# Designing a nanobody against TsaE

The target is the tRNA threonylcarbamoyladenosine biosynthesis protein TsaE from Actinomycetes, possibly a single domain of it.

Target sequence: MQQFGLKLAANLQIGDLIILEGPLGAGKTRLAQSIGKGLLVKSEITSPTFVIVKNYQGRTPFIHADAYRLLDSPIGGLQDLDLDTENSVTVVEWGKNFANQLNDQYLQITISIIDEFKRELKVSSVGERWKSLNL

Starting nanobody, numbered sequentially along the chain: QVQLQESGGGLVQAGGSLRLSCAASGYIFRIESSGWYRQAPGKEREFVAAITSSGRTNYADSVKGRFTISRDNAKNTVYLQMNSLKPEDTAVYYCAALIFNGEAGVYWGQGTQVTVSS

Predicted starting complex, target first:
Amino acid sequence: MQQFGLKLAANLQIGDLIILEGPLGAGKTRLAQSIGKGLLVKSEITSPTFVIVKNYQGRTPFIHADAYRLLDSPIGGLQDLDLDTENSVTVVEWGKNFANQLNDQYLQITISIIDEFKRELKVSSVGERWKSLNL
Amino acid sequence: QVQLQESGGGLVQAGGSLRLSCAASGYIFRIESSGWYRQAPGKEREFVAAITSSGRTNYADSVKGRFTISRDNAKNTVYLQMNSLKPEDTAVYYCAALIFNGEAGVYWGQGTQVTVSS
């Protein structure tokens, strides 16, 4: 998990959107922490579930959001929060349903639980930005 | 065991200049990015500047136009040229780097004190 996040962060640039999917406890926040660490964010990155969005500064501005509480909303979404995704690297946990509101191009990482100590990561992408990704 | 070592800190009068260095030692395959943070007494650690392996730079608004980050790939060293120093720049300056040496890792130096007197 951590090595993947660090290697992904080496490829990131301002404007990039990363969507994290997977069941509760799969490690989405841990992967977000690893991405932030690879962007040289020093501050402790903590789950934004209750506040929905947290902003950090590393070698780029870094937005960490958790859209779980928005999944049952019939109106509104992450776009109502005035996120500066154009000038940041943005990671959204539970963000699949909101991805196209934020960017026409994004990377999705789906985490599956294999057992207590093993996870599987499936990587899929939308848009030309991500076609040359080599992890 | 990769280590980062800062140097070049010290005492300087307002309006003066300092050049910080951060040398990486140990087994290093590649440095992907390097950066500087600073922490003043009683304040949270804040971002100052960063540079990527491709040469892209980013600066905190408070230092734009006064500080310049650069790197020397042959020496595995990153520099921070600090000009037009202000008392508000007084802090411990820390370097950090994302380094590949068989696996990816993020490393932090011990810090170097910069004190700007008025």

Nothing here is measured in a lab: every structure and every outcome is a computed prediction.

## The loops facing the target's Leu40 and nearby helices

Round 1. What does the replacement S34A, in the binder's CDR1, do to the starting design?

Result: Predicted affinity is higher, and this variant becomes the running best. Ser34 only grazes the target's Leu40, as does Ala34. With no new contact, one possible reason is that losing a hydroxyl suits a spot beside a nonpolar leucine.

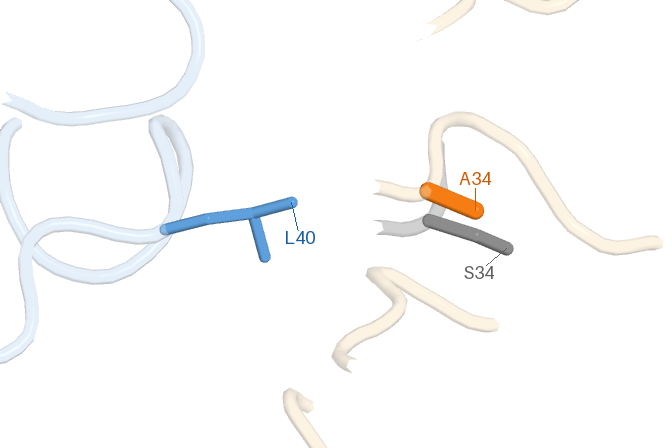
S34A beside the target's Leu40, with the old side chain in gray, the new one in orange and target residues in blue. These views use one predicted model apiece and draw its polar contacts as dashes; the description keeps to bonds found in a majority of the models.

Round 2. How does V106I, in CDR3, compare with the running best?

Result: It ranks far lower. Val106 rests against the target's Lys37 and Leu40, but with isoleucine the complex has no reliable predicted pose. The side chain grows by just one carbon, which suggests a tight fit here.

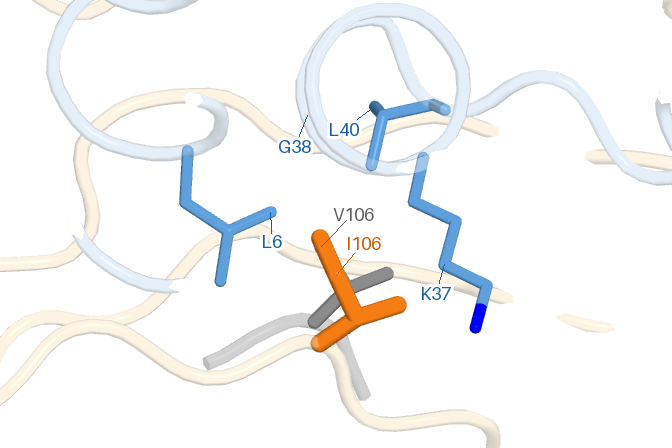
V106I with the target's Leu6, Lys37, Gly38 and Leu40.

Round 3. What happens when A96P and A97Q are made together at the base of CDR3?

Result: The pair is computed to be strongly unfavorable. Both alanines lightly brush the target's Leu40, and the variant cannot be placed with confidence. Proline may distort the backbone, or glutamine may crowd the site, but the two effects cannot be separated.

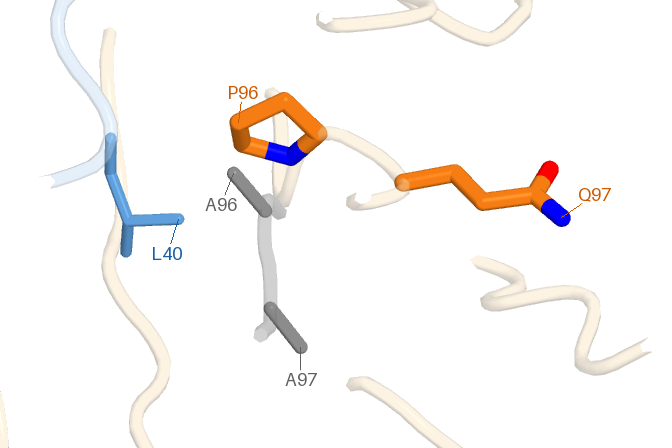
A96P and A97Q near the target's Leu40, with the variant laid onto the earlier design's pose.

Round 4. What is the effect of S33Y in CDR1?

Result: Predicted affinity is much lower. Ser33 sits at the margins of the target's Gly38, Leu40 and Arg59, and with tyrosine no dependable pose emerges. A large aromatic ring may not fit comfortably among these neighbors.

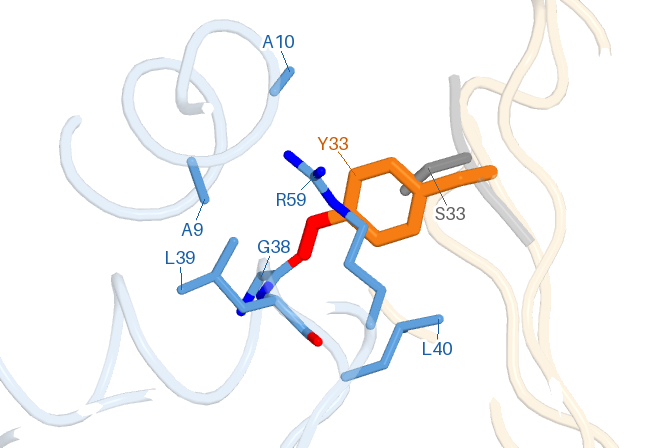
S33Y with target residues including Ala10, Gly38, Leu40 and Arg59.

Round 5. How does the design fare with R56T in CDR2 and L98I in CDR3?

Result: It ranks far lower. In the running best, Arg56 skims the target's Gln13 and Leu98 lies against its Ala10, while the variant's placement is uncertain. Isoleucine branches nearer the backbone than leucine and could spoil that fit, though the loss of the arginine may also matter.

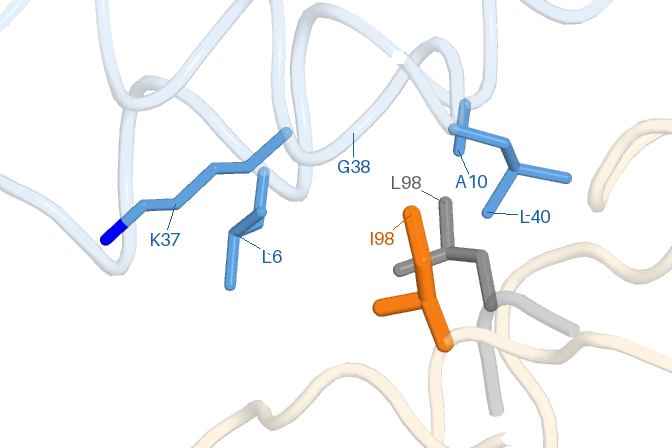
L98I with the target's Leu6, Ala10, Lys37, Gly38 and Leu40.

Round 6. What does A34T do in CDR1?

Result: The replacement is computed to be unfavorable. Like alanine, Thr34 hardly reaches the target's Leu40. The binder's Leu98 gains contact with target Gly38, and its Phe100 with target Lys7, so the contacts do not explain the decline. Alanine outranks both serine and threonine, hinting that a hydroxyl is unwelcome here.

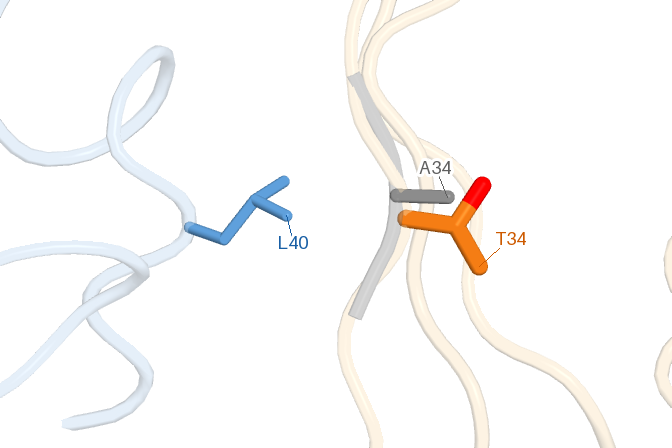
A34T beside the target's Leu40.

Round 7. Where does G105Q, in CDR3, leave the design?

Result: It ranks lower. Glycine and glutamine alike make only glancing contact with the target's Leu6, although the binder's Leu98 now packs against that residue. The contacts offer no clear cause, but the loop may need the backbone freedom of glycine.

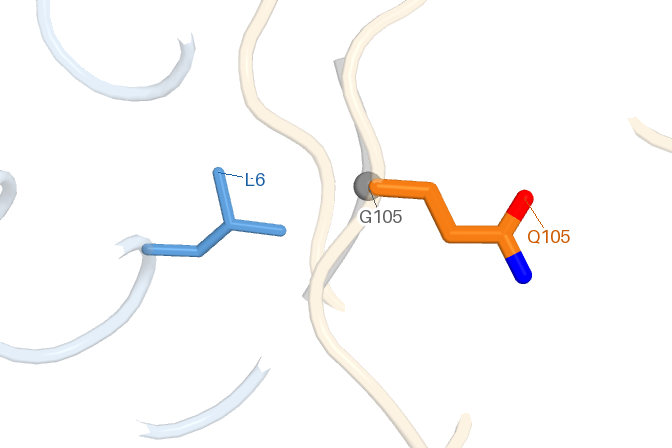
G105Q beside the target's Leu6.

## The target's Arg59 and Ala10

Round 8. How does T52E, in CDR2, affect the design?

Result: The replacement is computed to be favorable and joins S34A in the running best. Thr52 already lies against the target's Arg59, a positively charged loop residue. Glu52 keeps that contact and adds a salt bridge, so charge pairing is the likely source of the gain.

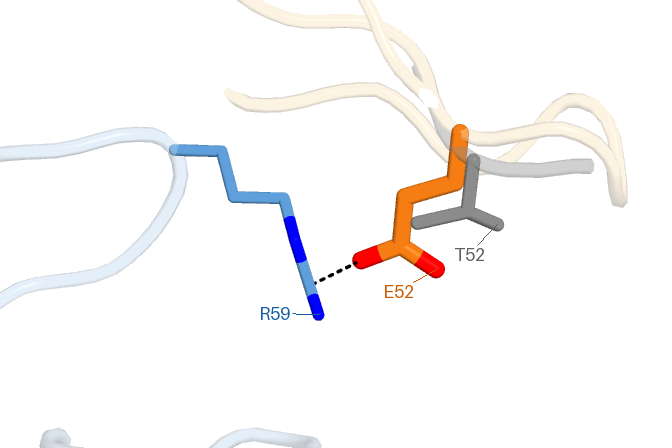
T52E beside the target's Arg59.

Round 9. What comes of L98F in CDR3?

Result: Predicted affinity is lower. Leu98 packs against the target's Ala10, and Phe98 extends this to Leu6 and Gly38, while the binder's Tyr37 gains contact with target Lys42. Touching more of the target does not help here, perhaps because the rigid ring fits these helices less well than leucine.

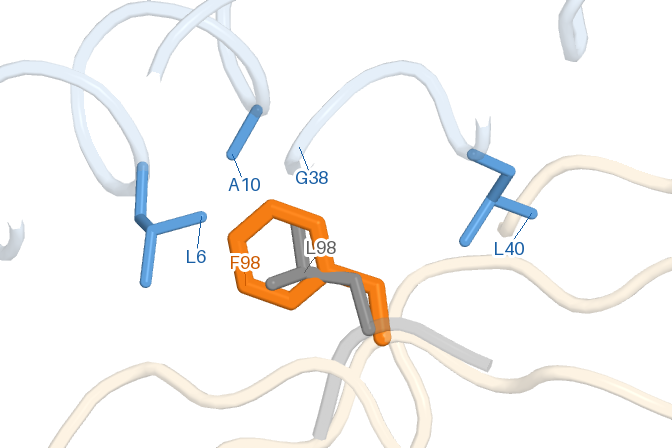
L98F with the target's Leu6, Ala10, Gly38 and Leu40.

Round 10. What about L98Y at the same position?

Result: This variant ranks far lower. Leucine's contact with the target's Ala10 gives way to a complex with no trustworthy pose. Tyrosine adds a hydroxyl to the phenylalanine ring, and the extra length and polarity may be hard to bury.

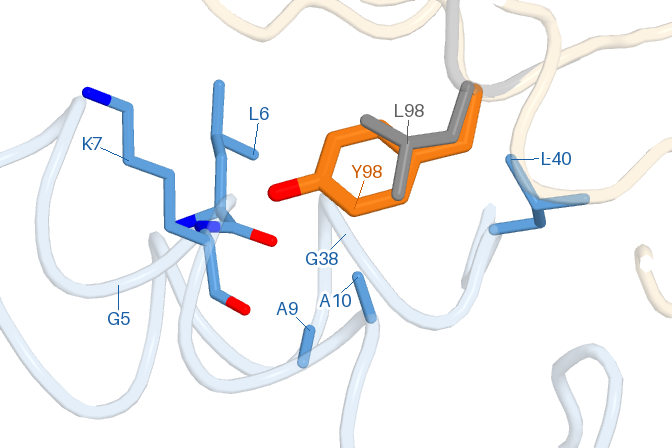
L98Y with target residues including Leu6, Ala10, Gly38 and Leu40, the variant laid onto the earlier design's pose.

Round 11. How does L98T compare with the running best?

Result: It is computed to be highly unfavorable, again without a well-defined pose. Threonine is shorter and more polar than leucine and may fail to fill the space against the target's Ala10. Since larger and smaller residues both lose, the site seems to select for leucine's shape and nonpolar character.

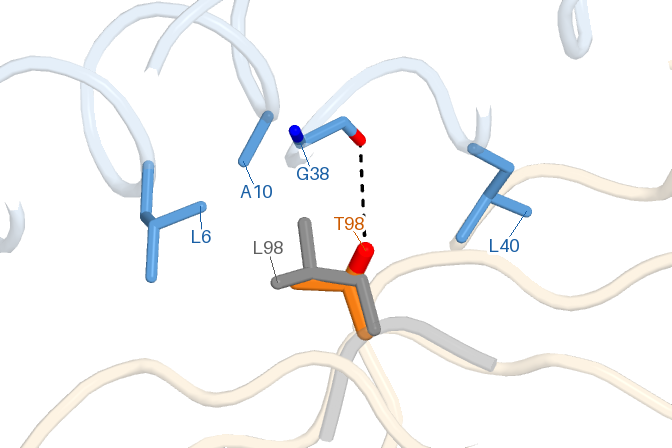
L98T with the target's Leu6, Ala10, Gly38 and Leu40.

## CDR1 and CDR3, from the target's Leu6 to its Arg59

Round 12. What does G35V do at the end of CDR1?

Result: Predicted affinity is higher, and Val35 is carried into the running best. Gly35 has no side chain and scarcely meets the target's Leu40, whereas valine packs against both Leu40 and Arg59. The binder's Tyr37 also picks up contact with target Lys42. Valine probably fills a gap with nonpolar surface.

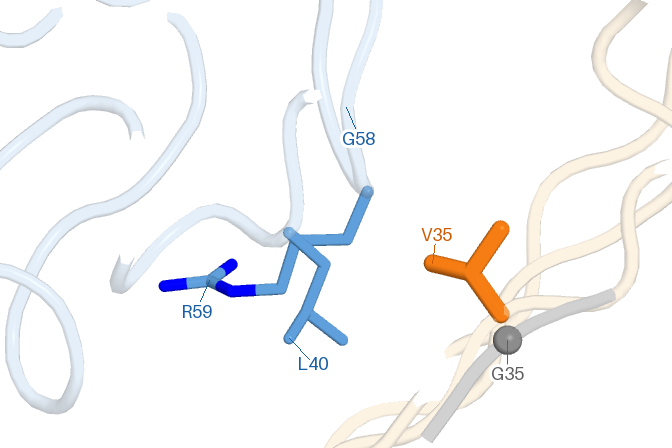
G35V with the target's Leu40, Gly58 and Arg59.

Round 13. What follows from combining F100V and G105W in CDR3?

Result: The design ranks lower. Phe100 lightly touches the target's Ala10, while Val100 has no consistent contact with the target. Trp105, for all its size, only brushes target Leu6, as glycine does. The decline echoes round 7, but either replacement could be responsible.

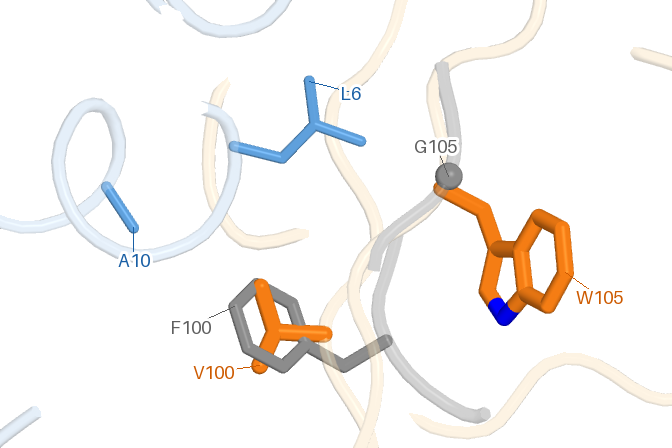
G105W and F100V with the target's Leu6 and Ala10.

Round 14. How does V35F fare in CDR1?

Result: Predicted affinity is far lower. Val35 nestles against the target's Leu40 and Arg59, but with phenylalanine the binder's position becomes uncertain. Taken with round 12, this suggests a small cavity that glycine leaves empty and an aromatic ring overfills.

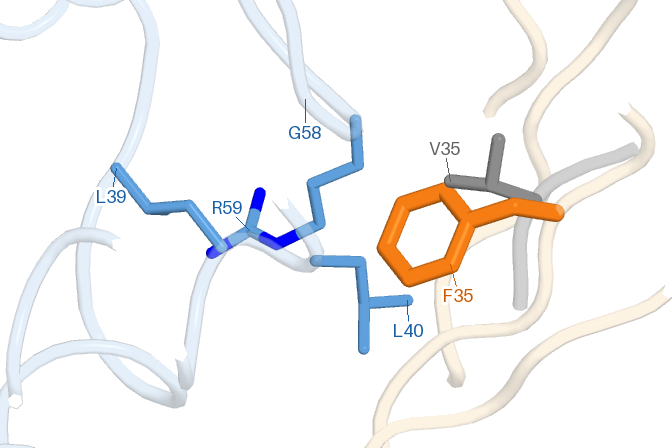
V35F with the target's Leu39, Leu40, Gly58 and Arg59, the variant laid onto the earlier design's pose.

Round 15. What is the joint effect of S33D in CDR1 and A104W in CDR3?

Result: The pair is computed to be favorable, and both enter the running best. Where Ser33 only skirts the target's Leu40 and Arg59, Asp33 packs against Arg59 and forms a salt bridge with it. Trp104 keeps alanine's backbone hydrogen bond to target Gln3 and its contact with Leu6, and spreads along the helix to Lys7 and Ala10. Charge pairing and broader packing are both plausible benefits, but neither is tested alone.

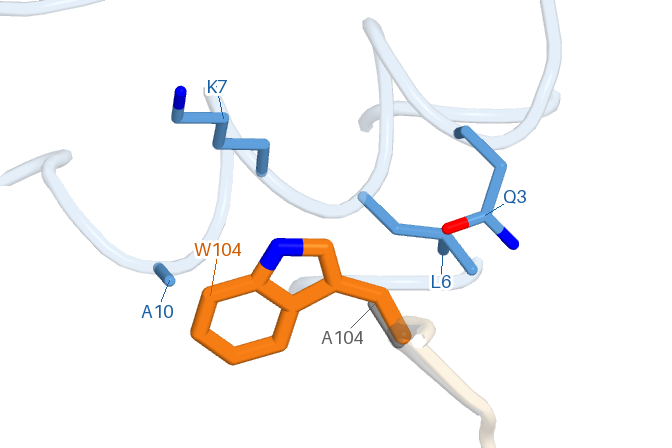
A104W with the target's Gln3, Leu6, Lys7 and Ala10.

Round 16. What does L98F do in the present running best?

Result: It ranks lower, as in round 9. Phe98 reaches the target's Leu6, Gly38 and Leu40 as well as leucine's partner Ala10, but the binder's Glu32 loses its own contact with Ala10. The ring may gain its contacts by displacing a neighbor.

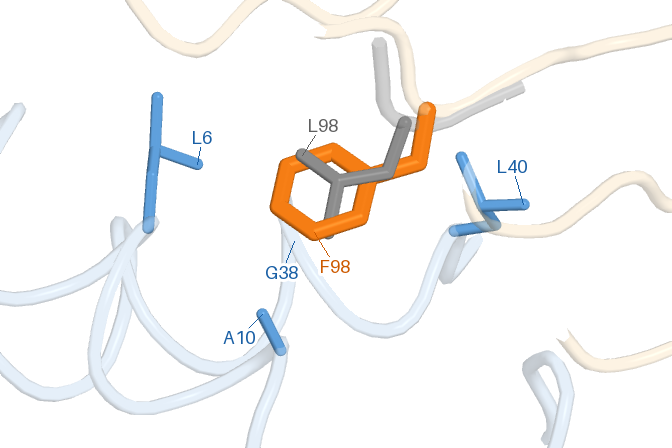
L98F with the target's Leu6, Ala10, Gly38 and Leu40.

Round 17. What happens with G105R in CDR3?

Result: Predicted affinity is much lower. Arginine, like glycine, only grazes the target's Leu6, and the binder's Tyr37 loses its hydrogen bond to the backbone of target Lys42. Every variant without Gly105 ranks lower, consistent with a loop that depends on glycine to sit properly.

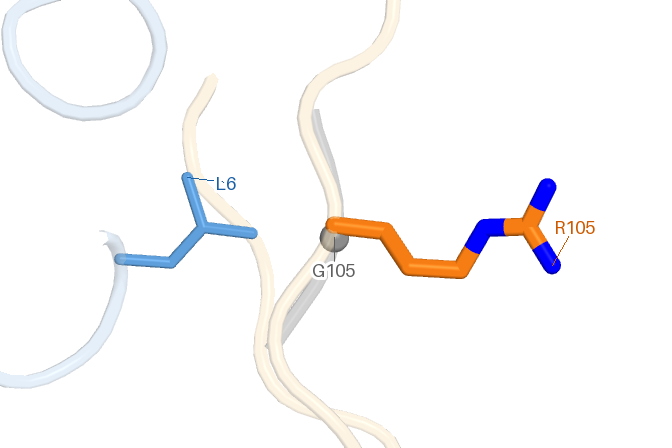
G105R beside the target's Leu6.

Round 18. How do E32D and D33F, both in CDR1, change the outcome?

Result: Together they are computed to be strongly unfavorable. Glu32 packs against the target's Ala10, which the shorter Asp32 hardly reaches. Phe33 contacts target Ala10 and Arg59 but cannot make aspartate's salt bridge. The binder's Glu52 also stops packing against Arg59, and its Tyr37 loses the hydrogen bond to the target's Lys42 backbone. A ring at position 33 may be disruptive, as round 4 suggests, though the two replacements are not separated here.

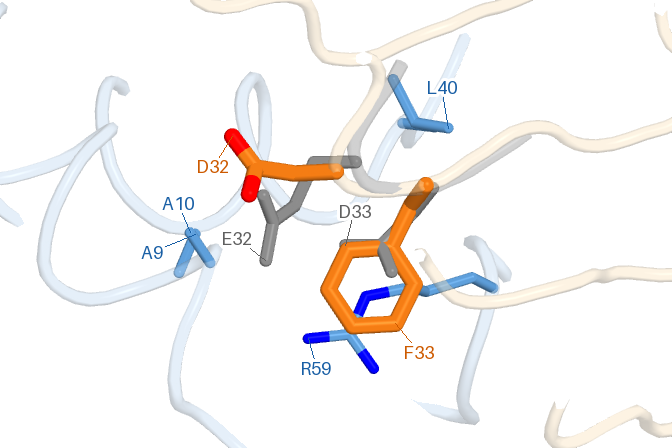
D33F and E32D with the target's Ala9, Ala10, Leu40 and Arg59.

## The whole interface

The best design overall is the one from round 15, carrying S33D, S34A, G35V, T52E and A104W. It ranks far higher than the starting nanobody, and its interface is predicted with confidence.

Final sequence: QVQLQESGGGLVQAGGSLRLSCAASGYIFRIEDAVWYRQAPGKEREFVAAIESSGRTNYADSVKGRFTISRDNAKNTVYLQMNSLKPEDTAVYYCAALIFNGEWGVYWGQGTQVTVSS

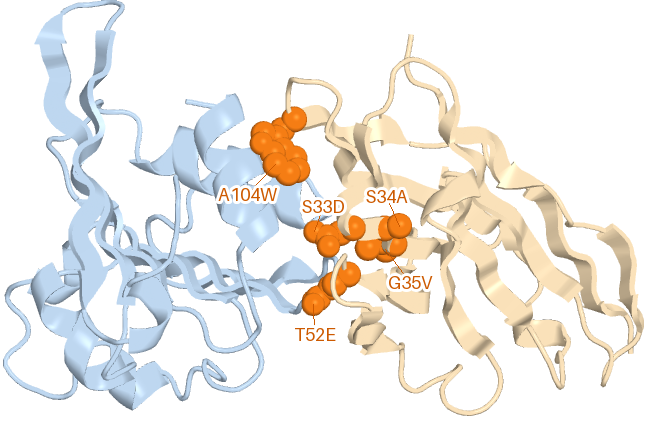
The final complex, with the target in pale blue, the binder in pale orange and the side chains that differ from the start as orange spheres.

At the target's Arg59, the predictions favor acidic partners. The binder's Glu52 helps on its own, and Asp33 adds a salt bridge as part of a favorable pair. Around the target's Leu40 they favor compact nonpolar side chains: Ala34, Val35 and Val106.

Along the target helix from Gln3 to Ala10, the favored design has leucine at position 98, a broad tryptophan at 104 and glycine at 105, with Glu32 resting on Ala10. The nanobody's framework also carries the modelled interface, though it is never varied. Tyr37 hydrogen bonds to the backbone of target Leu40, Lys42 and Gln57, and joins Arg45 and Trp108 against Lys42, while Phe47 covers target Gln57 and Gly58.

The predictions argue against aromatic rings at binder positions 33, 35 and 98, hydroxyl groups at 34, threonine at 98, isoleucine at 106, the proline and glutamine pair at 96 and 97, and giving up Gly105. Overall, they favor negative charge beside the target's Arg59 and nonpolar side chains sized closely to the space available.